# Editing a nanobody against a helical site on aldolase

The site on this alphaproteobacterial aldolase posed a problem of mixed chemistry. A phenylalanine, a leucine, a methionine and a valine lay on helices among acidic, basic and amide side chains. A binder had to cover the greasy patch while accommodating polar neighbors that are costly to strip of water.

The target sequence was: MADTFKEKGKGEEQKYNLSQELLFKANSRRNKLLGLWLSEQHFGLQGAAAQEYANELVMIDLDAPGIENVIEKIMLDVEKRACKLSEQLLREKIAELQKVAENQVKNEE

The starting nanobody (VHH), 112 residues long, was: EVQLVESGGGLVQAGGSLRLSCVASGIILRNNIMAWYRQPPGNERDWVATIFLSTLIYADSVKGRFTVSRDNAKNTLYLQMNSLEPEDTATYYCWDQKNRIWGQGTLVTVSS

All structures and outcomes here were computed, and no affinity was measured. Numbering runs sequentially along each chain and follows no antibody scheme.

In the starting model, the nanobody's Ile33, Thr50, Phe52 and Ile57 gathered around target Phe24, while its Ser54 and Thr55 hydrogen-bonded to target Glu21. Framework Trp47 lay against target Met59 and Leu62. Each round edited the best design so far, called the reference, and was judged against it.

## Round 1: A59L

The nanobody's Ala59, in CDR2, had no steady contact with the target. Introduced into the reference, A59L produced no net change in predicted binding and was not kept. The leucine found no steady partner either, so its extra hydrophobic surface apparently went unused.

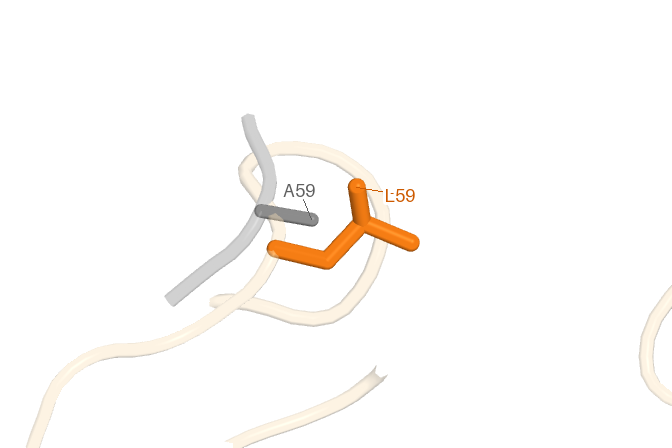
A59L has no target residue near enough to draw; in all close-ups, old side chains are gray, new ones orange and target residues blue. Each close-up shows one of several predicted models, with close polar atoms joined by dashes; only those that persist from model to model count as bonds in the text.

## Round 2: T50L and F52N

In CDR2, Thr50 packed against target Phe24 and Leu62, and Phe52 against target Gln20, Glu21 and Phe24. With T50L and F52N, predicted binding went down sharply, and the pair was dropped. The variant could not be placed reliably on the target. Crowding at 50 or the loss of a nonpolar surface at 52 could have been responsible.

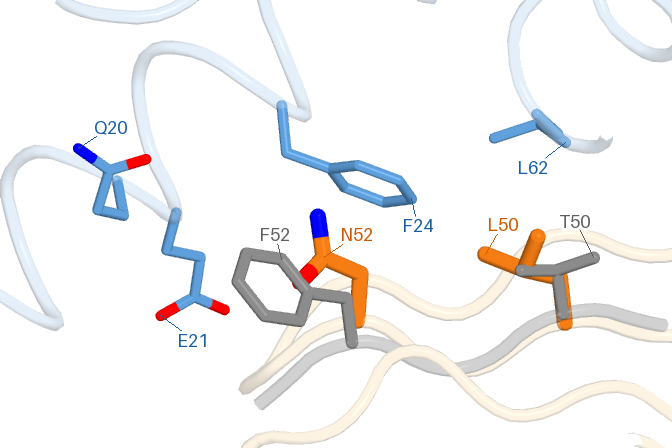
T50L and F52N are laid onto the earlier pose beside target Gln20, Glu21, Phe24 and Leu62.

## Round 3: N31D and L53F

Asn31 in CDR1 only grazed target Glu13, while Leu53 in CDR2 rested on target Asn17 and Glu21. The N31D/L53F variant was predicted to bind no differently, so the reference stood. Asp31 had no steady partner, Phe53 touched only Glu21, and the nanobody's Trp95 picked up target Asp63. These small exchanges may have balanced out.

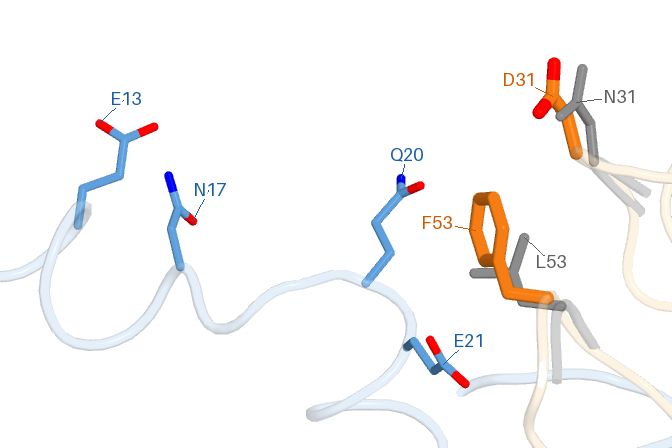
N31D and L53F are shown with target Glu13, Asn17, Gln20 and Glu21.

## Round 4: T50A

This edit returned to Thr50, which touched target Phe24 and Leu62. On its own, T50A produced a gain in predicted binding and entered the reference.

Alanine kept only the Leu62 contact, but the nanobody's Trp47 now reached target Val58, and its Gln97 hydrogen-bonded to the backbone of target Leu62. Removing a branched, hydroxyl-bearing side chain from between hydrophobic residues probably let the surrounding surfaces settle together.

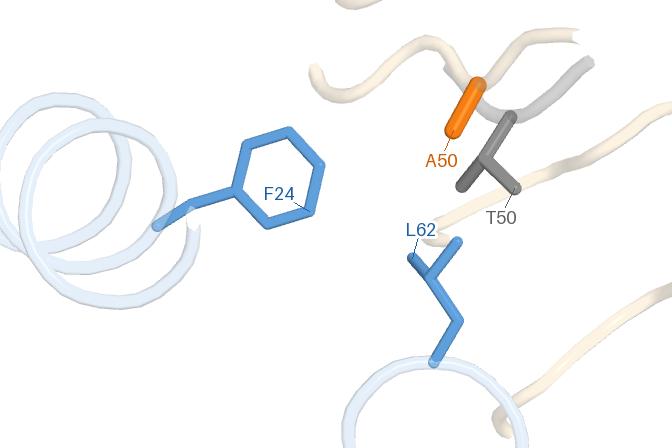
T50A is shown with target Phe24 and Leu62.

## Round 5: F52L and L53I

Phe52 still lay across target Gln20, Glu21 and Phe24, and neighboring Leu53 touched target Glu21. Predicted binding fell steeply with F52L and L53I, and neither was retained. No dependable model of the complex emerged. Both edits preserved hydrophobicity, which suggested a problem of shape, perhaps from isoleucine's branching near the backbone, but their effects could not be separated.

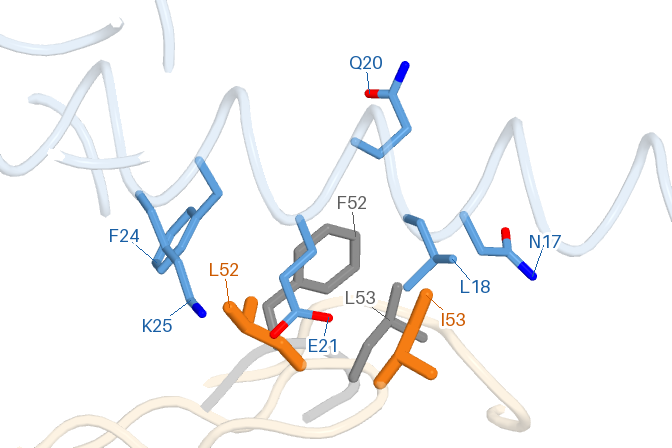
F52L and L53I are shown with target Asn17, Leu18, Gln20, Glu21, Phe24 and Lys25.

## Round 6: F52R

Here Phe52 alone was replaced, exchanging the ring against target Gln20, Glu21 and Phe24 for a long, charged side chain. The F52R variant was predicted to bind worse and was set aside. Its placement was uncertain, leaving no evidence of a salt bridge to Glu21. A guanidinium group was probably a poor substitute for nonpolar packing against Phe24.

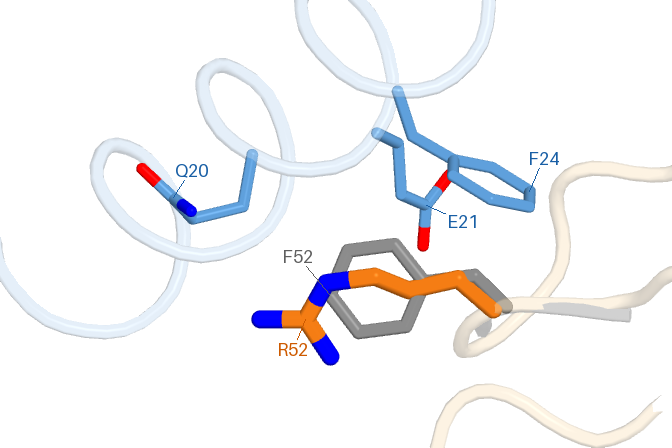
F52R is shown with target Gln20, Glu21 and Phe24.

## Round 7: T55L and R100Y

Thr55 in CDR2 hydrogen-bonded to target Glu21 through both backbone and side chain, and packed against target Glu21, Phe24 and Lys25. Arg100 in CDR3 hydrogen-bonded to the backbone of target Asp63. Together, T55L and R100Y produced a large loss in predicted binding and were discarded. The model gave no trustworthy pose. The edits removed the original hydrogen-bonding groups at opposite ends of the interface, and either loss might have mattered.

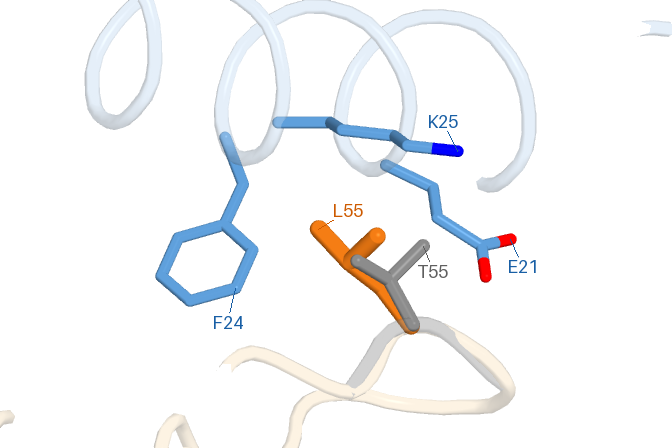
T55L is laid onto the earlier pose beside target Glu21, Phe24 and Lys25.

## Round 8: A50L and S54E

Ala50 touched target Leu62, and Ser54 in CDR2 bonded to target Glu21 through its backbone and hydroxyl. With A50L and S54E, predicted binding went down, and the reference stayed as it was.

Leu50 reached target Phe24, Met59 and Leu62, and the nanobody's Ile33 and Trp95 also met Leu62. However, its Trp47 lost Leu62 and its Gln97 lost target Pro65. Glu54 kept only the backbone bond. Displacement by the leucine and repulsion between the glutamates were both plausible causes.

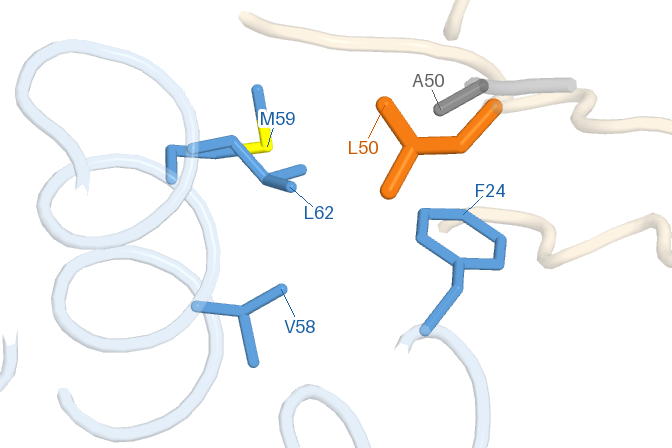
A50L is shown with target Phe24, Val58, Met59 and Leu62.

## Round 9: I33V

Ile33 in CDR1 packed against target Phe24. The I33V variant, shorter by one carbon, was predicted to bind better and became the reference. Valine preserved the Phe24 contact, and the nanobody's Trp47 gained a hydrogen bond to the backbone of target Asn55. As at position 50, trimming a side chain seemed to let the framework seat more favorably.

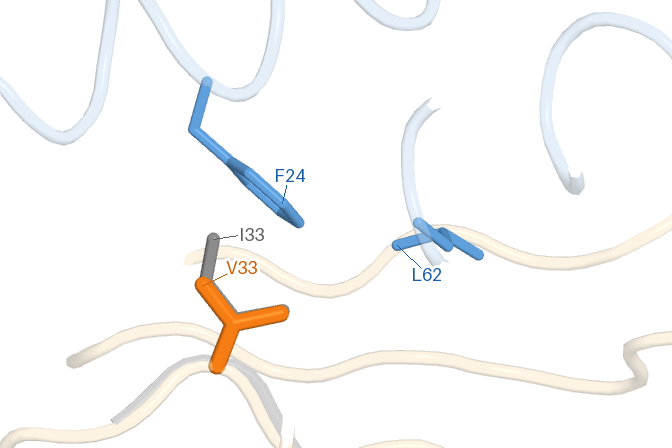
I33V is shown with target Phe24 and Leu62.

## Round 10: A50W

Ala50, against target Leu62, was exchanged for the largest side chain available. A50W produced a loss in predicted binding and was not carried forward.

The new indole touched target Leu62 and Asp63, but the nanobody's Trp47 lost its bond to target Asn55 and its packing on target Val58 and Leu62. Bulk at 50 appeared to gain contacts at Trp47's expense, echoing the leucine variant of round 8.

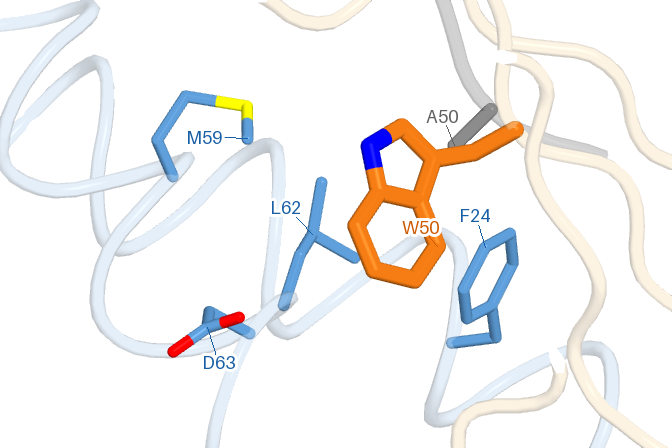
A50W is shown with target Phe24, Met59, Leu62 and Asp63.

## Round 11: L53K and S54N

Leu53 packed on target Glu21, to which Ser54 was hydrogen-bonded through backbone and side chain. Predicted binding went up with L53K and S54N, and both joined the reference.

Lys53 still packed on Glu21, while Asn54 kept only the backbone bond, so the contacts did not explain the gain. A positive charge near the glutamate may have helped, although no salt bridge appeared. The serine hydroxyl was evidently dispensable in this combination.

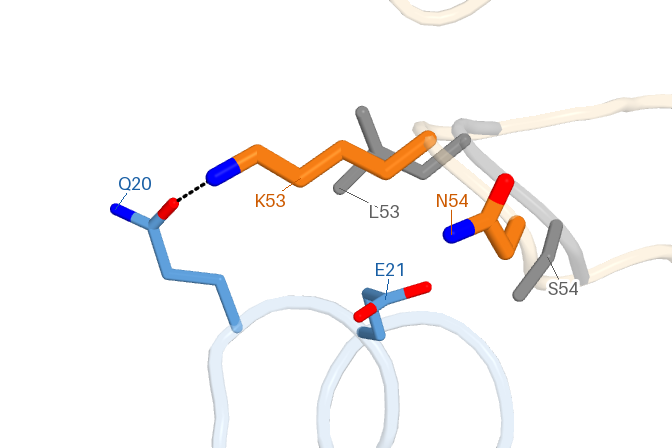
L53K and S54N are shown with target Gln20 and Glu21.

## Round 12: F52L and A59L

Phe52 contacted target Gln20, Glu21 and Phe24, and Ala59 now brushed target Asn55. The F52L/A59L variant was predicted to bind better and took over as the reference.

Leu52 retained Gln20 and Phe24, Leu59 packed on Asn55, and the nanobody's Gln97 gained a hydrogen bond to the backbone of target Asp61. Neither edit could claim the gain alone. Both had been tried before without benefit, so context apparently mattered: Leu59 now had a partner within reach, and Leu52 had lysine beside it instead of isoleucine.

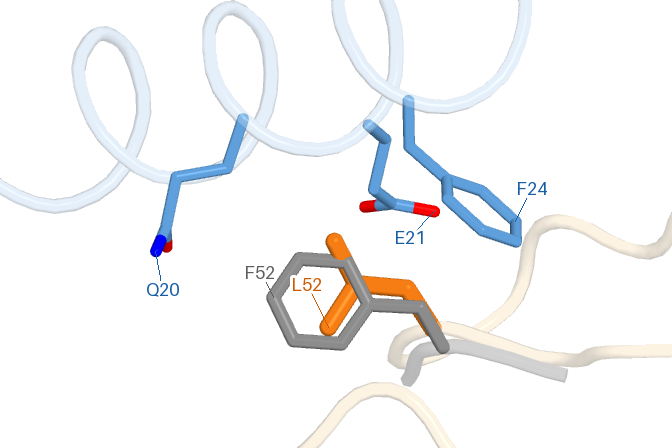
F52L is shown with target Gln20, Glu21 and Phe24.

## Round 13: T55K

Thr55 still hydrogen-bonded to target Glu21 and packed against it and target Phe24 and Lys25. Introduced alone, T55K produced a large loss in predicted binding and was rejected. No convincing pose remained. Lysine could in principle pair with Glu21, but this position probably needed threonine's compact shape and hydroxyl, which the leucine of round 7 also lacked. Repulsion from Lys25 may have added to the cost.

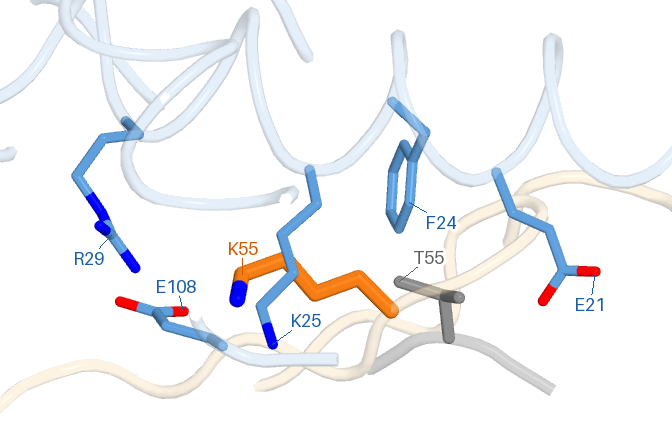
T55K is laid onto the earlier pose beside target Glu21, Phe24, Lys25, Arg29 and Glu108.

## Round 14: I57M and R100L

Ile57 in CDR2 packed on target Phe24 and Ser28, while Arg100 bonded to the backbone of target Asp63. With I57M and R100L, predicted binding dropped a long way, and the reference was unchanged.

The nanobody adopted a different pose, with Met57 on target Met59 and Leu100 on target Lys25. Losing either isoleucine's fit or arginine's hydrogen bond could have undermined the original orientation.

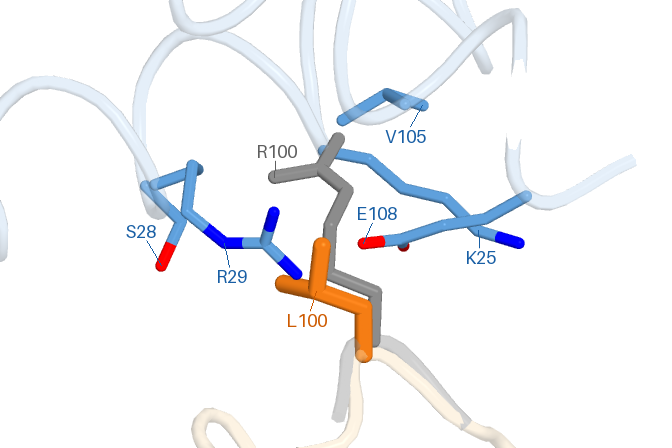
R100L is shown with target Lys25, Ser28, Arg29, Val105 and Glu108, with the old binder laid onto the new pose.

## Round 15: L52Y and T55H

Leu52 touched target Gln20 and Phe24, and Thr55 held target Glu21 while packing beside target Phe24 and Lys25. The L52Y/T55H variant was predicted to bind worse and was not kept.

Tyr52 added packing on Glu21, and His55 touched target Glu21, Leu22 and Phe24. But the hydrogen bonds from nanobody positions 54 and 55 to Glu21 disappeared, as did those from its Trp95 and Gln97 to the backbone of target Leu62 and Asp61, respectively. The added packing seemed poor compensation, though neither edit was isolated.

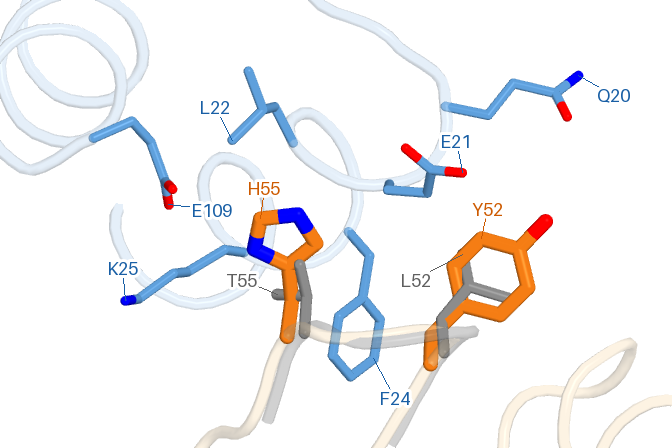
L52Y and T55H are shown with target Gln20, Glu21, Leu22, Phe24, Lys25 and Glu109.

## Round 16: I51F and L56G

In CDR2, Ile51 made only glancing contact with target Phe24, as did Leu56 with target Lys25. I51F with L56G produced a large loss in predicted binding, and both were abandoned. The complex could not be modelled with confidence. Such marginal contacts did not explain the result; a bulky ring or a flexible glycine may instead have disturbed the shape of CDR2.

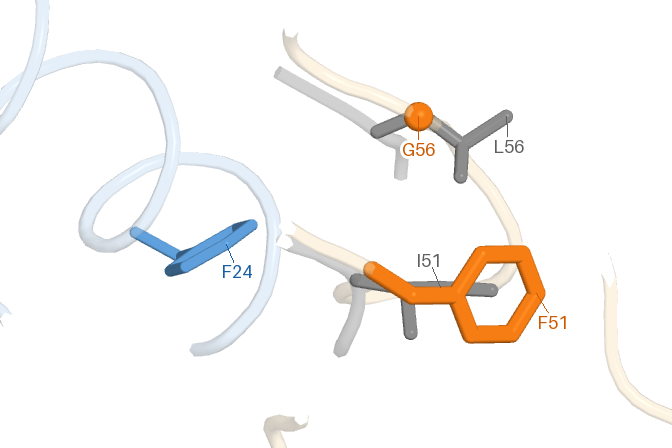
I51F and L56G are laid onto the earlier pose beside target Phe24.

## Round 17: V33W and K53Y

Val33 packed on target Phe24, and Lys53 on target Asn17 and Glu21. Predicted binding went down steeply with V33W and K53Y, leaving the reference in place. There was no reliable pose to inspect. Crowding by tryptophan seemed the likelier cause, since trimming position 33 had helped and an aromatic at 53 had been tolerated in round 3, but losing the lysine could also have contributed.

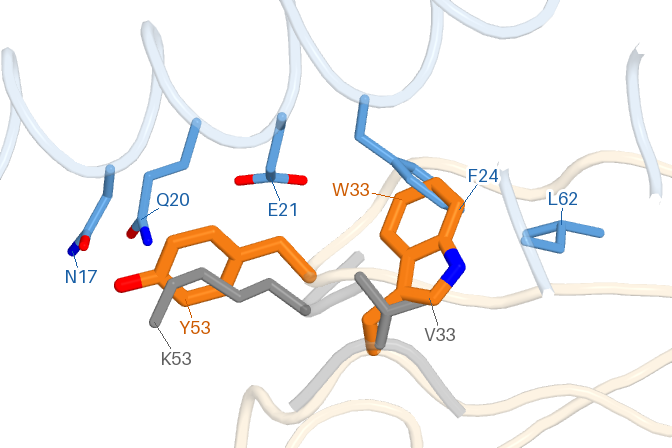
V33W and K53Y are laid onto the earlier pose beside target Asn17, Gln20, Glu21, Phe24 and Leu62.

## The overall best design

The best design came from round 12 and carried I33V, T50A, F52L, L53K, S54N and A59L. It had a confidently modelled interface and was predicted to bind far better than the starting nanobody.

Its sequence was: EVQLVESGGGLVQAGGSLRLSCVASGIILRNNVMAWYRQPPGNERDWVAAILKNTLIYLDSVKGRFTVSRDNAKNTLYLQMNSLEPEDTATYYCWDQKNRIWGQGTLVTVSS

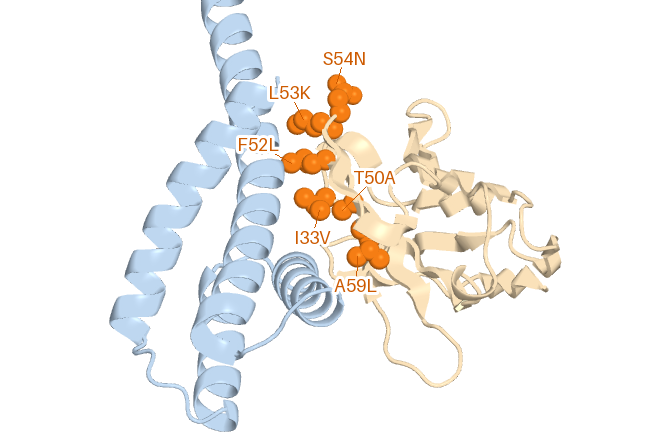
The final complex shows the target in pale blue, the nanobody in pale orange and side chains differing from the start as orange spheres.

## What this target wants from a binder

The predictions favored modest nonpolar side chains around target Phe24, supplied by the nanobody's Val33, Ala50, Leu52 and Ile57. Keeping 33 and 50 small appeared to let Trp47 lie along target Val58, Met59 and Leu62 and bond to the backbone of target Asn55. Position 52 accepted phenylalanine or, in a suitable context, leucine.

At target Glu21, they favored keeping the nanobody's Thr55 and the backbone hydrogen bond from position 54, with Lys53 and Asn54 as a beneficial pair. Across the site, CDR3's Trp95, Gln97 and Arg100 bonded to the target backbone from Asp61 to Asp63. The nanobody's Tyr37 added a hydrogen bond to target Asp63, its Asp60 a salt bridge to target Lys32, and its Leu59 packing on target Asn55, although most of these supporting contacts were never tested individually.

The clearest things to avoid were bulk at nanobody position 50, arginine at 52 and replacement of Thr55. Paired edits also counselled caution about enlarging 33, altering 51 and 56, or replacing Ile57 or Arg100. Overall, the predictions favored side chains that filled their own space while leaving their neighbors' packing and hydrogen bonds intact.